Client: My target is a reverse transcriptase zinc-binding domain-containing protein from Brachypodium distachyon, possibly just one domain of it.

Target sequence: MVVGNGSSTLFWEDRWMDGRAISKLAPALYQLISKRTCKSRNVNEALADQRWIRDIRGALGPVALWQYIQIRNLVRDVLLTDAADVLQIWI

Starting antibody Fv: VH: QVQLVQSGAEVKKPGASVKVSCKASGYTADYTFYHWVRQAPGQGLEWMGTIHIDGSYINYAQKFQGRVSMTRDTSTSTVYMELSSLRYEDTAVYYCARQDIYLDYSDPYDDSFALEYWGQGTLVTVSS VL: QSVLTQPASVSGSPGQSITISCTGTSSNIGGYDVVSWYQQHPGKAPKLMIYEVNKRPSGVSSRFSGSKSGNTASLTISGLQAEDEADYYCFSLTSNDNYVFGGGTKLTVL

Predicted structure:
């Protein structure tokens, strides 16, 4: 996915980080996210007031904490536009 | 200016227990781990375990499982390490160390996977 | 024996550069960019010198630098000075949520 406004792209499970899904980049952190949130939280909602941080449930062990820091740094600079999200098919 | 002040030196007999305290002063981070690290005379540093100050997380090195207990008292900003069934080879300096993590964007330069603050150390001598 | 292997000792002359290695596995050094380095003078608590592979805390001389390649982290001290004579330890997260120190390296300044 190429993210525009982030409204049709799932934050955790869609491959929107340079063709990579956050669930694959941060598997220990991903296990602390409810399945309902994984299936519903879009990029637009997740980045608003850092909502994705509040979606984390339970204690962060050191590996999950390291992954949290990596994701925080990756998404900090993401800028959303008014354009619709665009599906990009990898060959 | 975080300071960690540990309890005084102790002399114990084999089979006894020792409880070392570590009192923190200064500012706190959003997410704070305390680590206990020991150093036998002439030896290197040995990680013993980690406790989160809010009690949500505790982990002990396998070597110390069953003999070590780490606790905290948040009202006094104090963490404790208790080592039971003491042996002569437990003679060491015991350090507390603190790792601060900030979980928001407001201060990204303060979060690190490092033991930034150290107590002065507590000598525990096990002898008959 | 430590999971993280450091040389037992290294030496250098004033003004030279020296490097201390810390070798682990993909489960620790290789898997996480969190290795840190501690300096310890006799009778003193350890002091953080480098964190997250190559970052230097405020107040630590720019003569200290860090790097990592594969499963090996390195601490480099340039412009070696007498006060750099100390023990040096690497420290890393492991995949089982544990931490581990290297065995330590005694640096002698000749």
């Amino acid at each position: 996915m190429v993210v525009g406004n982030g409204s049709s792209t799932l934050f955790w499970e869609d491959r929107w980080m340079d063709g990579r899904a956050i669930s694959k980049l941060a598997p220990a952190l991903y296990q602390l996210i409810s399945k309902r949130t994984c299936k519903s939280r879009n990029v637009n909602e997740a980045l608003a007031d850092q909502r994705w941080i509040r979606d984390i449930r339970g204690a962060l062990g050191p590996v999950a904490l390291w992954q949290y820091i990596q994701i925080r740094n990756l998404v900090r600079d993401v800028l959303l536009t008014d354009a619709a999200d665009v599906l990009q098919i990898w060959i | 200016q975080v300071q960690l002040v540990q309890s005084g030196a102790e002399v114990k007999k084999p089979g006894a227990s020792v409880k070392v305290s570590c009192k923190a002063s200064g500012y706190t981070a959003d997410y704070t781990f305390y680590h206990w690290v020991r150093q036998a005379p002439g030896q290197g540093l040995e990680w013993m375990g980690t406790i989160h100050i809010d009690g949500s997380y505790i982990n002990y090195a396998q070597k110390f499982q069953g003999r070590v207990s780490m606790t905290r008292d948040t009202s006094t900003s104090t963490v404790y390490m208790e080592l039971s069934s003491l042996r002569y080879e437990d003679t060491a300096v015991y350090y507390c160390a603190r790792q601060d993590i900030y979980l928001d964007y407001s201060d990204p330069y303060d979060d690190s996977f490092a033991l930034e603050y150290w107590g002065q150390g507590t000598l525990v001598t096990v002898s008959s | 024996q430590s999971v993280l292997t450091q040389p037992a000792s290294v030496s250098g002359s004033p003004g030279q550069s020296i490097t201390i290695s810390c070798t682990g596995t993909s489960s620790n050094i290789g898997g996480y960019d969190v290795v840190s380095w501690y300096q310890q003078h006799p009778g003193k608590a350890p002091k953080l010198m480098i964190y997250e592979v190559n970052k230097r805390p405020s107040g630590v001389s720019s003569r200290f630098s860090g790097s990592k390649s594969g499963n090996t982290a390195s601490l480099t001290i340039s412009g070696l000075q007498a006060e750099d004579e100390a023990d040096y330890y690497c420290f890393s997260l492991t995949s089982n949520d544990n931490y581990v120190f290297g065995g330590g390296t005694k640096l002698t300044v000749l």

Where is the site?

Consultant: It spans a loop from Gly58 to Gly61, a helical stretch from Pro62 to Arg76, and residues around Ile53. Every structure and binding effect I describe is computed, not measured. H: and L: mark the antibody's heavy and light chains, each numbered sequentially; unprefixed residues are the target's. Each variant is compared with the template, the best design so far.

Client: How would H:S56G, H:Y57F, H:D104K and L:D97Q change engagement with the target?

Consultant: They greatly weaken predicted engagement. In the template, H:Tyr57 lies against Gly61 and Pro62, while L:Asp97 touches Pro62 and hydrogen-bonds to the Val63 backbone. The other positions only graze the target. The variant has no reliable pose, so the cause is uncertain.

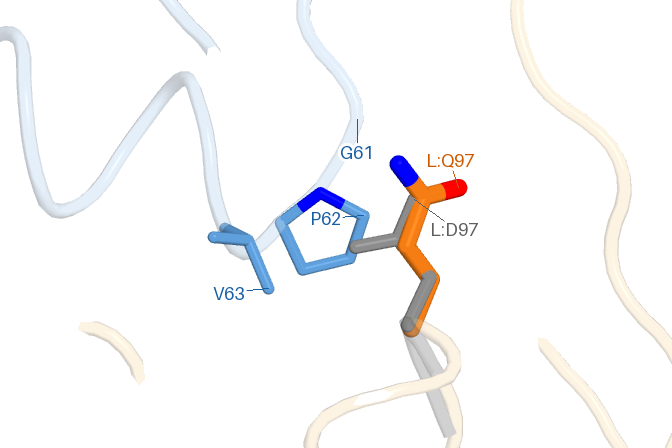
L:D97Q near Gly61, Pro62 and Val63, overlaid on the template's pose, with the old side chain gray, the new orange and target residues blue. In every panel, a dashed line is a polar contact in that particular model; a bond that most other predictions lack is treated as absent in the text.

Client: Categorise H:L103V, L:D97S and L:Y99E for affinity.

Consultant: Strongly affinity-reducing, as predicted, with no dependable pose. H:Leu103 rests on Tyr68 and H:Leu103's backbone bonds to it; L:Asp97 and L:Tyr99 meet Pro62. Shorter side chains, and a charge replacing a ring, may cover these surfaces poorly.

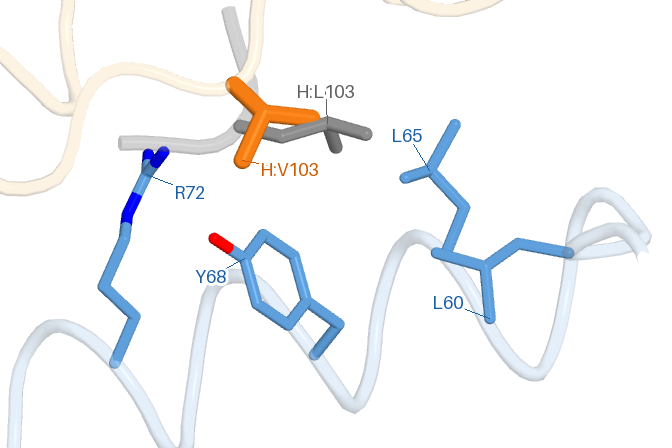
H:L103V with Leu60, Leu65, Tyr68 and Arg72.

Client: Is the variant with H:I101R, L:T94S, L:D97N and L:Y99G a gain or a loss?

Consultant: Seemingly a large loss in modelled binding, and its placement is unresolved. Arginine puts charge where H:Ile101 meets nonpolar Leu65, glycine removes a ring from Pro62, and the Val63 backbone's partner changes again. Any could contribute.

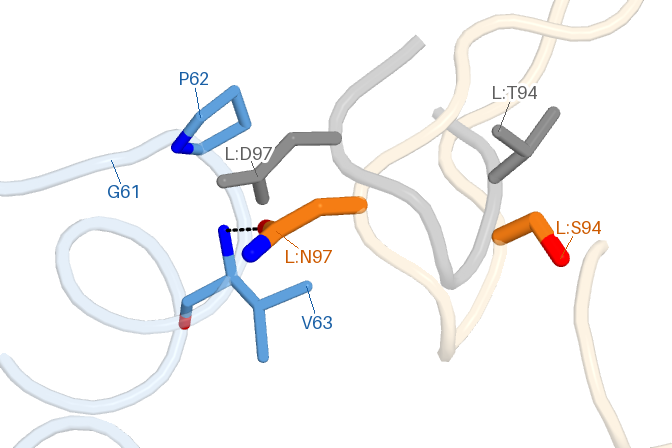
L:D97N and L:T94S beside Gly61, Pro62 and Val63.

Client: What do H:D104E, H:Y105F and H:D111K do to engagement?

Consultant: They strengthen predicted engagement, making this the template. H:Glu104 brushes Ile53 as well as Tyr68. H:Phe105 gives up tyrosine's hydrogen bond to Gln50 and its packing on Arg72, but bonds to Arg72 through its backbone. H:Lys111 loses the salt bridge to Arg72. These contacts don't explain the improvement.

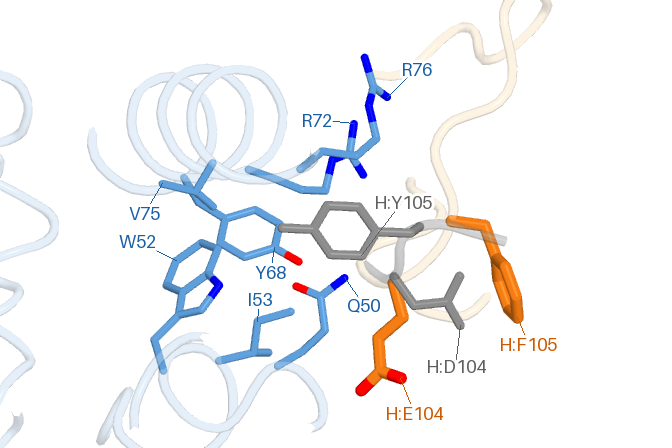
H:Y105F and H:D104E among Gln50, Ile53, Tyr68 and Arg72.

Client: How would you class H:Y57L, H:E104V, H:S106A and L:D97G?

Consultant: Sharply affinity-reducing in the prediction, without a trustworthy pose. H:Glu104 and H:Ser106 make only glancing contacts. Likelier causes are losing the flat H:Tyr57 ring over Ala59, Gly61 and Pro62, or the L:Asp97 bond to Val63.

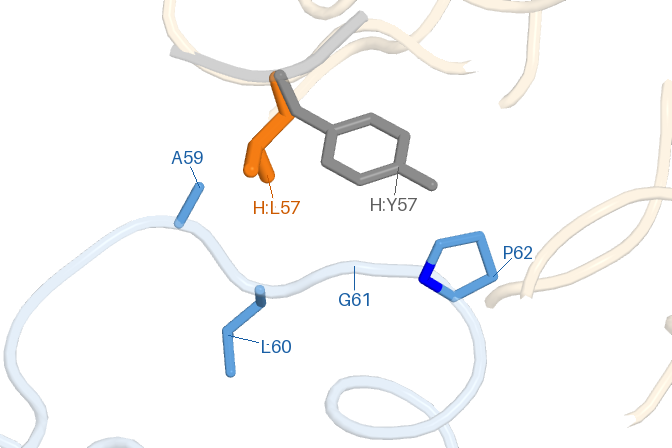
H:Y57L near Ala59, Gly61 and Pro62, superimposed on the template's pose.

Client: Gain or loss for H:F33Y, H:Y102L, H:Y109D and L:V34A?

Consultant: A predicted gain, and all are carried forward. H:Phe33 only skims Leu60 and Leu65, whereas tyrosine, with its added hydroxyl, hydrogen-bonds to the Leu60 backbone. H:Leu102 keeps the backbone bond to Arg72, L:Ala34 still meets Trp66, and H:Asp109 makes no lasting contact. Salt bridges also appear from H:Glu104 to Arg54 and H:Asp110 to Arg72. No single mutation can take the credit.

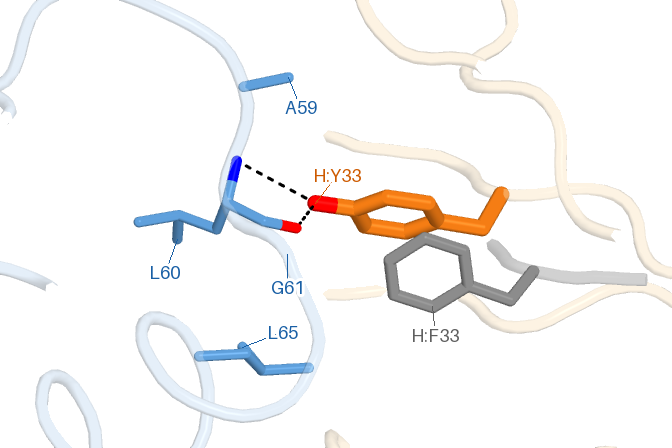
H:F33Y beside Ala59, Leu60, Gly61 and Leu65.

Client: How does engagement respond to H:L102M, H:L103R, L:G31R and L:D33E?

Consultant: It is predicted to weaken. H:Met102 loses the backbone bond to Arg72. H:Arg103 keeps its backbone bond to Tyr68 but packs against Ile53 instead. L:Glu33 loosens contact with Trp66, which L:Arg31 merely grazes. Added positive charge may also suit this arginine-bearing site poorly.

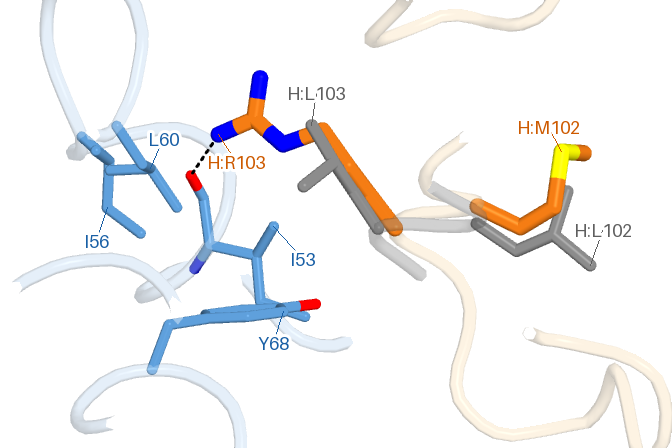
H:L103R and H:L102M with Ile53, Leu60 and Tyr68.

Client: Which category fits H:Y31L, H:H52N and H:K111D?

Consultant: Affinity-enhancing, by prediction, so this becomes the template. H:Asp111 restores the salt bridge to Arg72, displacing H:Asp110 from that role. H:Leu31 gives up a hydrogen bond to the Leu60 backbone, and H:Asn52, like histidine, has no stable contact. Meanwhile H:Tyr33 settles against Leu65, H:Tyr57 against Pro62 and H:Ile101 against Tyr68. Closer packing and charge pairing plausibly help together.

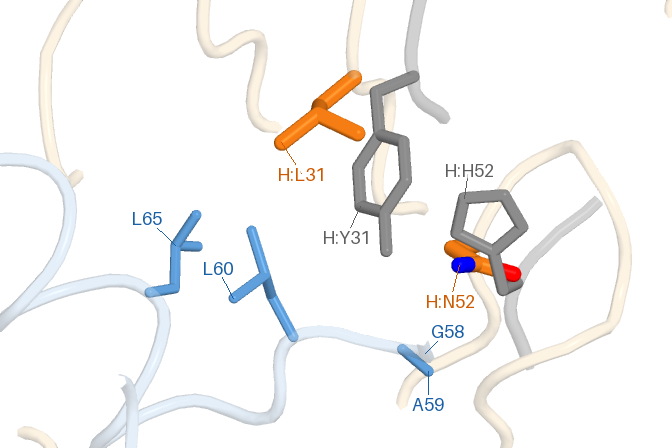
H:Y31L and H:H52N near Gly58, Ala59, Leu60 and Leu65.

Client: Do H:E104D, H:F105Y and L:A34V amount to a gain or a loss?

Consultant: A loss in computed binding. These reversions add hydrogen bonds, from H:Asp104 to Gln50 and from H:Tyr105 to Arg72 and Asn73. L:Val34 still touches Trp66, but L:Tyr32 leaves Trp66 and L:Leu93 leaves Val63. That lost packing may outweigh the new polar contacts.

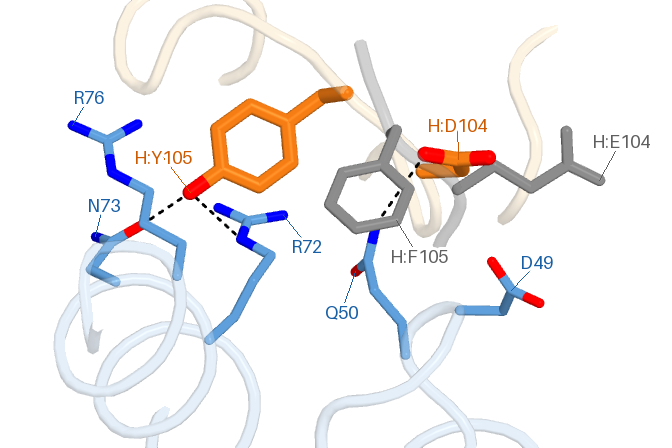
H:F105Y and H:E104D with Gln50, Arg72 and Asn73.

Client: How would H:F113Q, L:D33T and L:L93F affect engagement?

Consultant: They weaken modelled engagement. H:Phe113 lies against Leu65, Trp66 and Ile69; glutamine keeps only Leu65 of these, while reaching Pro62 and bonding to its backbone. L:Thr33 hydrogen-bonds to Trp66 and L:Phe93 extends onto it, but heavy-chain contacts with Tyr68 fall away. This hydrophobic patch probably prefers a ring at H:113.

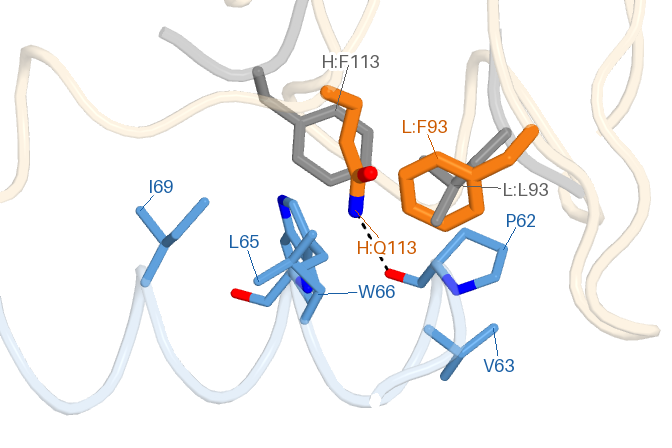
H:F113Q and L:L93F around Pro62, Val63, Leu65, Trp66 and Ile69.

Client: Categorise H:Y33R, H:F105Y, H:D111N and L:S95T.

Consultant: Heavily affinity-reducing in the model, which finds no convincing pose. Arginine replaces the ring that bonds to Leu60 and covers Leu65, and neutral asparagine cannot form a salt bridge with Arg72. Since an earlier improvement came without that bridge, I suspect H:Y33R more. The other positions touch only lightly.

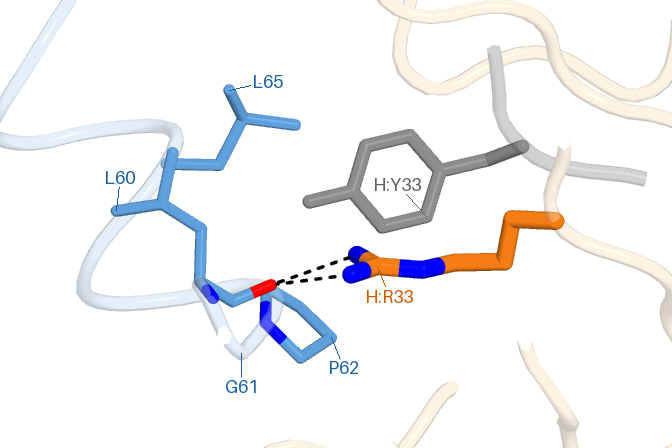
H:Y33R near Leu60, Gly61, Pro62 and Leu65.

Client: Does binding gain or lose with H:Y33F, L:D33Y and L:D97S?

Consultant: It is expected to lose badly, and the pose is uncertain. H:Phe33 lacks the hydroxyl to bond to Leu60, L:Ser97 may not reach Val63's backbone, and L:Tyr33 adds bulk near Trp66. Earlier templates accommodate H:Phe33, so it is unlikely to be the whole explanation.

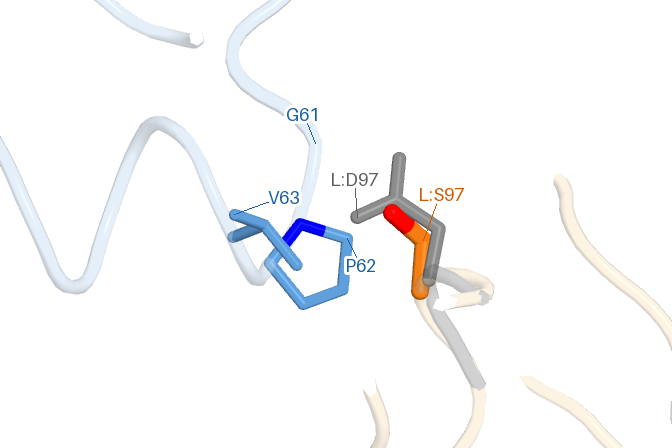
L:D97S beside Gly61, Pro62 and Val63.

Client: What happens to engagement with H:L103K, L:D97G and L:N98D?

Consultant: Predicted engagement weakens greatly. H:Lys103 keeps leucine's contact with Ile53 but loses Tyr68, as do H:Ile101 and H:Leu102. L:Gly97 loses the Val63 backbone bond, and L:Asp98 loses a faint touch on Pro62. Both ends of the interface appear to loosen.

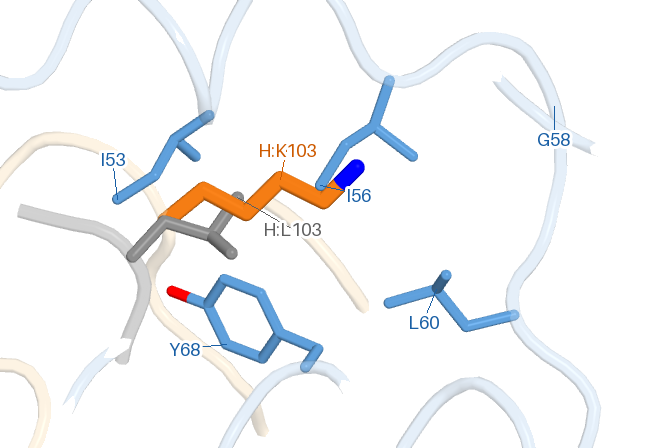
H:L103K with Ile53, Leu60 and Tyr68.

Client: Where do H:D54G, H:L102A and H:F113Y fall for affinity?

Consultant: They are computed to be affinity-enhancing and enter the template. H:Tyr113 preserves the ring's packing on Leu65, Trp66 and Ile69 and adds a hydrogen bond to the Pro62 backbone. H:Ala102 keeps its backbone bonds to Tyr68 and Arg72, while position H:54 stays clear of the target. H:Asp109 now pairs with Arg76, H:Pro108 meets Arg72, and H:Glu104 leans on Arg54. The tyrosine is an appealing explanation, but is not tested alone.

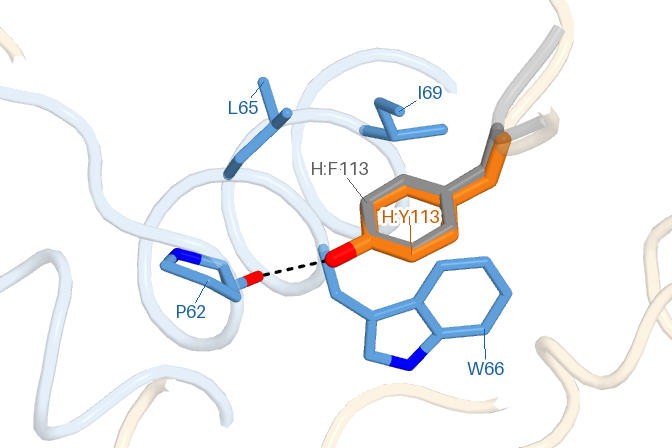
H:F113Y among Pro62, Leu65, Trp66 and Ile69.

Client: Are H:Y57W, L:A34L and L:L93G a gain or a loss?

Consultant: A large predicted loss. H:Trp57 keeps Ala59 and Gly61 but loses Pro62. L:Gly93 loses Val63 and hardly reaches Pro62. L:Leu34 spreads beyond Trp66 onto Pro62 and Leu65, while heavy-chain contacts with Leu65 and Tyr68 disappear, suggesting that its bulk shifts the fit.

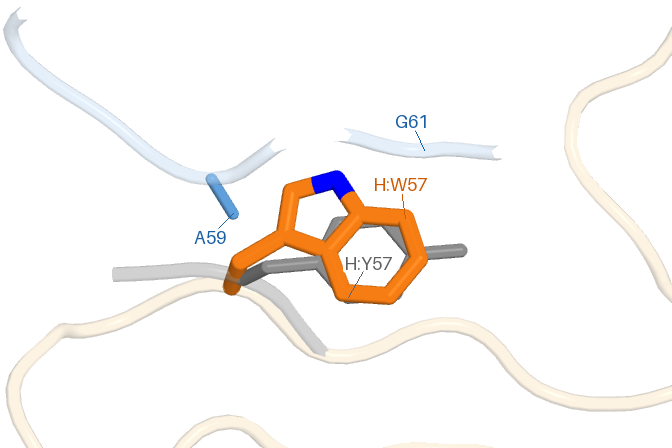
H:Y57W near Ala59 and Gly61, with the template overlaid on the variant's pose.

Client: Which design is best overall?

Consultant: The template that acquires H:D54G, H:L102A and H:F113Y. It is predicted to bind far better than the start, with a confidently modelled interface.

Its sequence: VH: QVQLVQSGAEVKKPGASVKVSCKASGYTADLTYYHWVRQAPGQGLEWMGTINIGGSYINYAQKFQGRVSMTRDTSTSTVYMELSSLRYEDTAVYYCARQDIALEFSDPDDDSYALEYWGQGTLVTVSS VL: QSVLTQPASVSGSPGQSITISCTGTSSNIGGYDAVSWYQQHPGKAPKLMIYEVNKRPSGVSSRFSGSKSGNTASLTISGLQAEDEADYYCFSLTSNDNYVFGGGTKLTVL

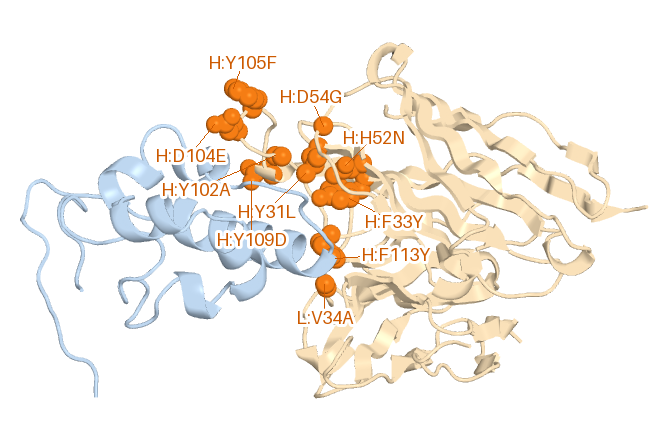
The whole final complex, with the target pale blue, the binder pale orange and side chains that differ from the start as orange spheres.

Client: What does this target want from a binder?

Consultant: The predictions favor hydrophobic coverage combined with hydrogen bonds to the target's backbone. Tyrosines at H:33 and H:113 supply both, bonding to Leu60 and Pro62 while covering Leu65 and its neighbors. H:Tyr57, L:Leu93 and L:Tyr99 surround Pro62, and L:Asp97 bonds to Val63. Nonpolar H:Ile101 and H:Leu103 cover Tyr68, H:102 works through its backbone, and small L:Ala34 fits beside Trp66. Acidic H:Glu104, H:Asp109 and H:Asp111 pair with Arg54, Arg76 and Arg72, respectively.

They disfavor replacing L:Asp97, H:Tyr57 or H:Leu103, adding positive charge against the hydrophobic face, enlarging L:34, and trading packing for extra hydrogen bonds. Because the mutations come in groups, each of these preferences remains an inference.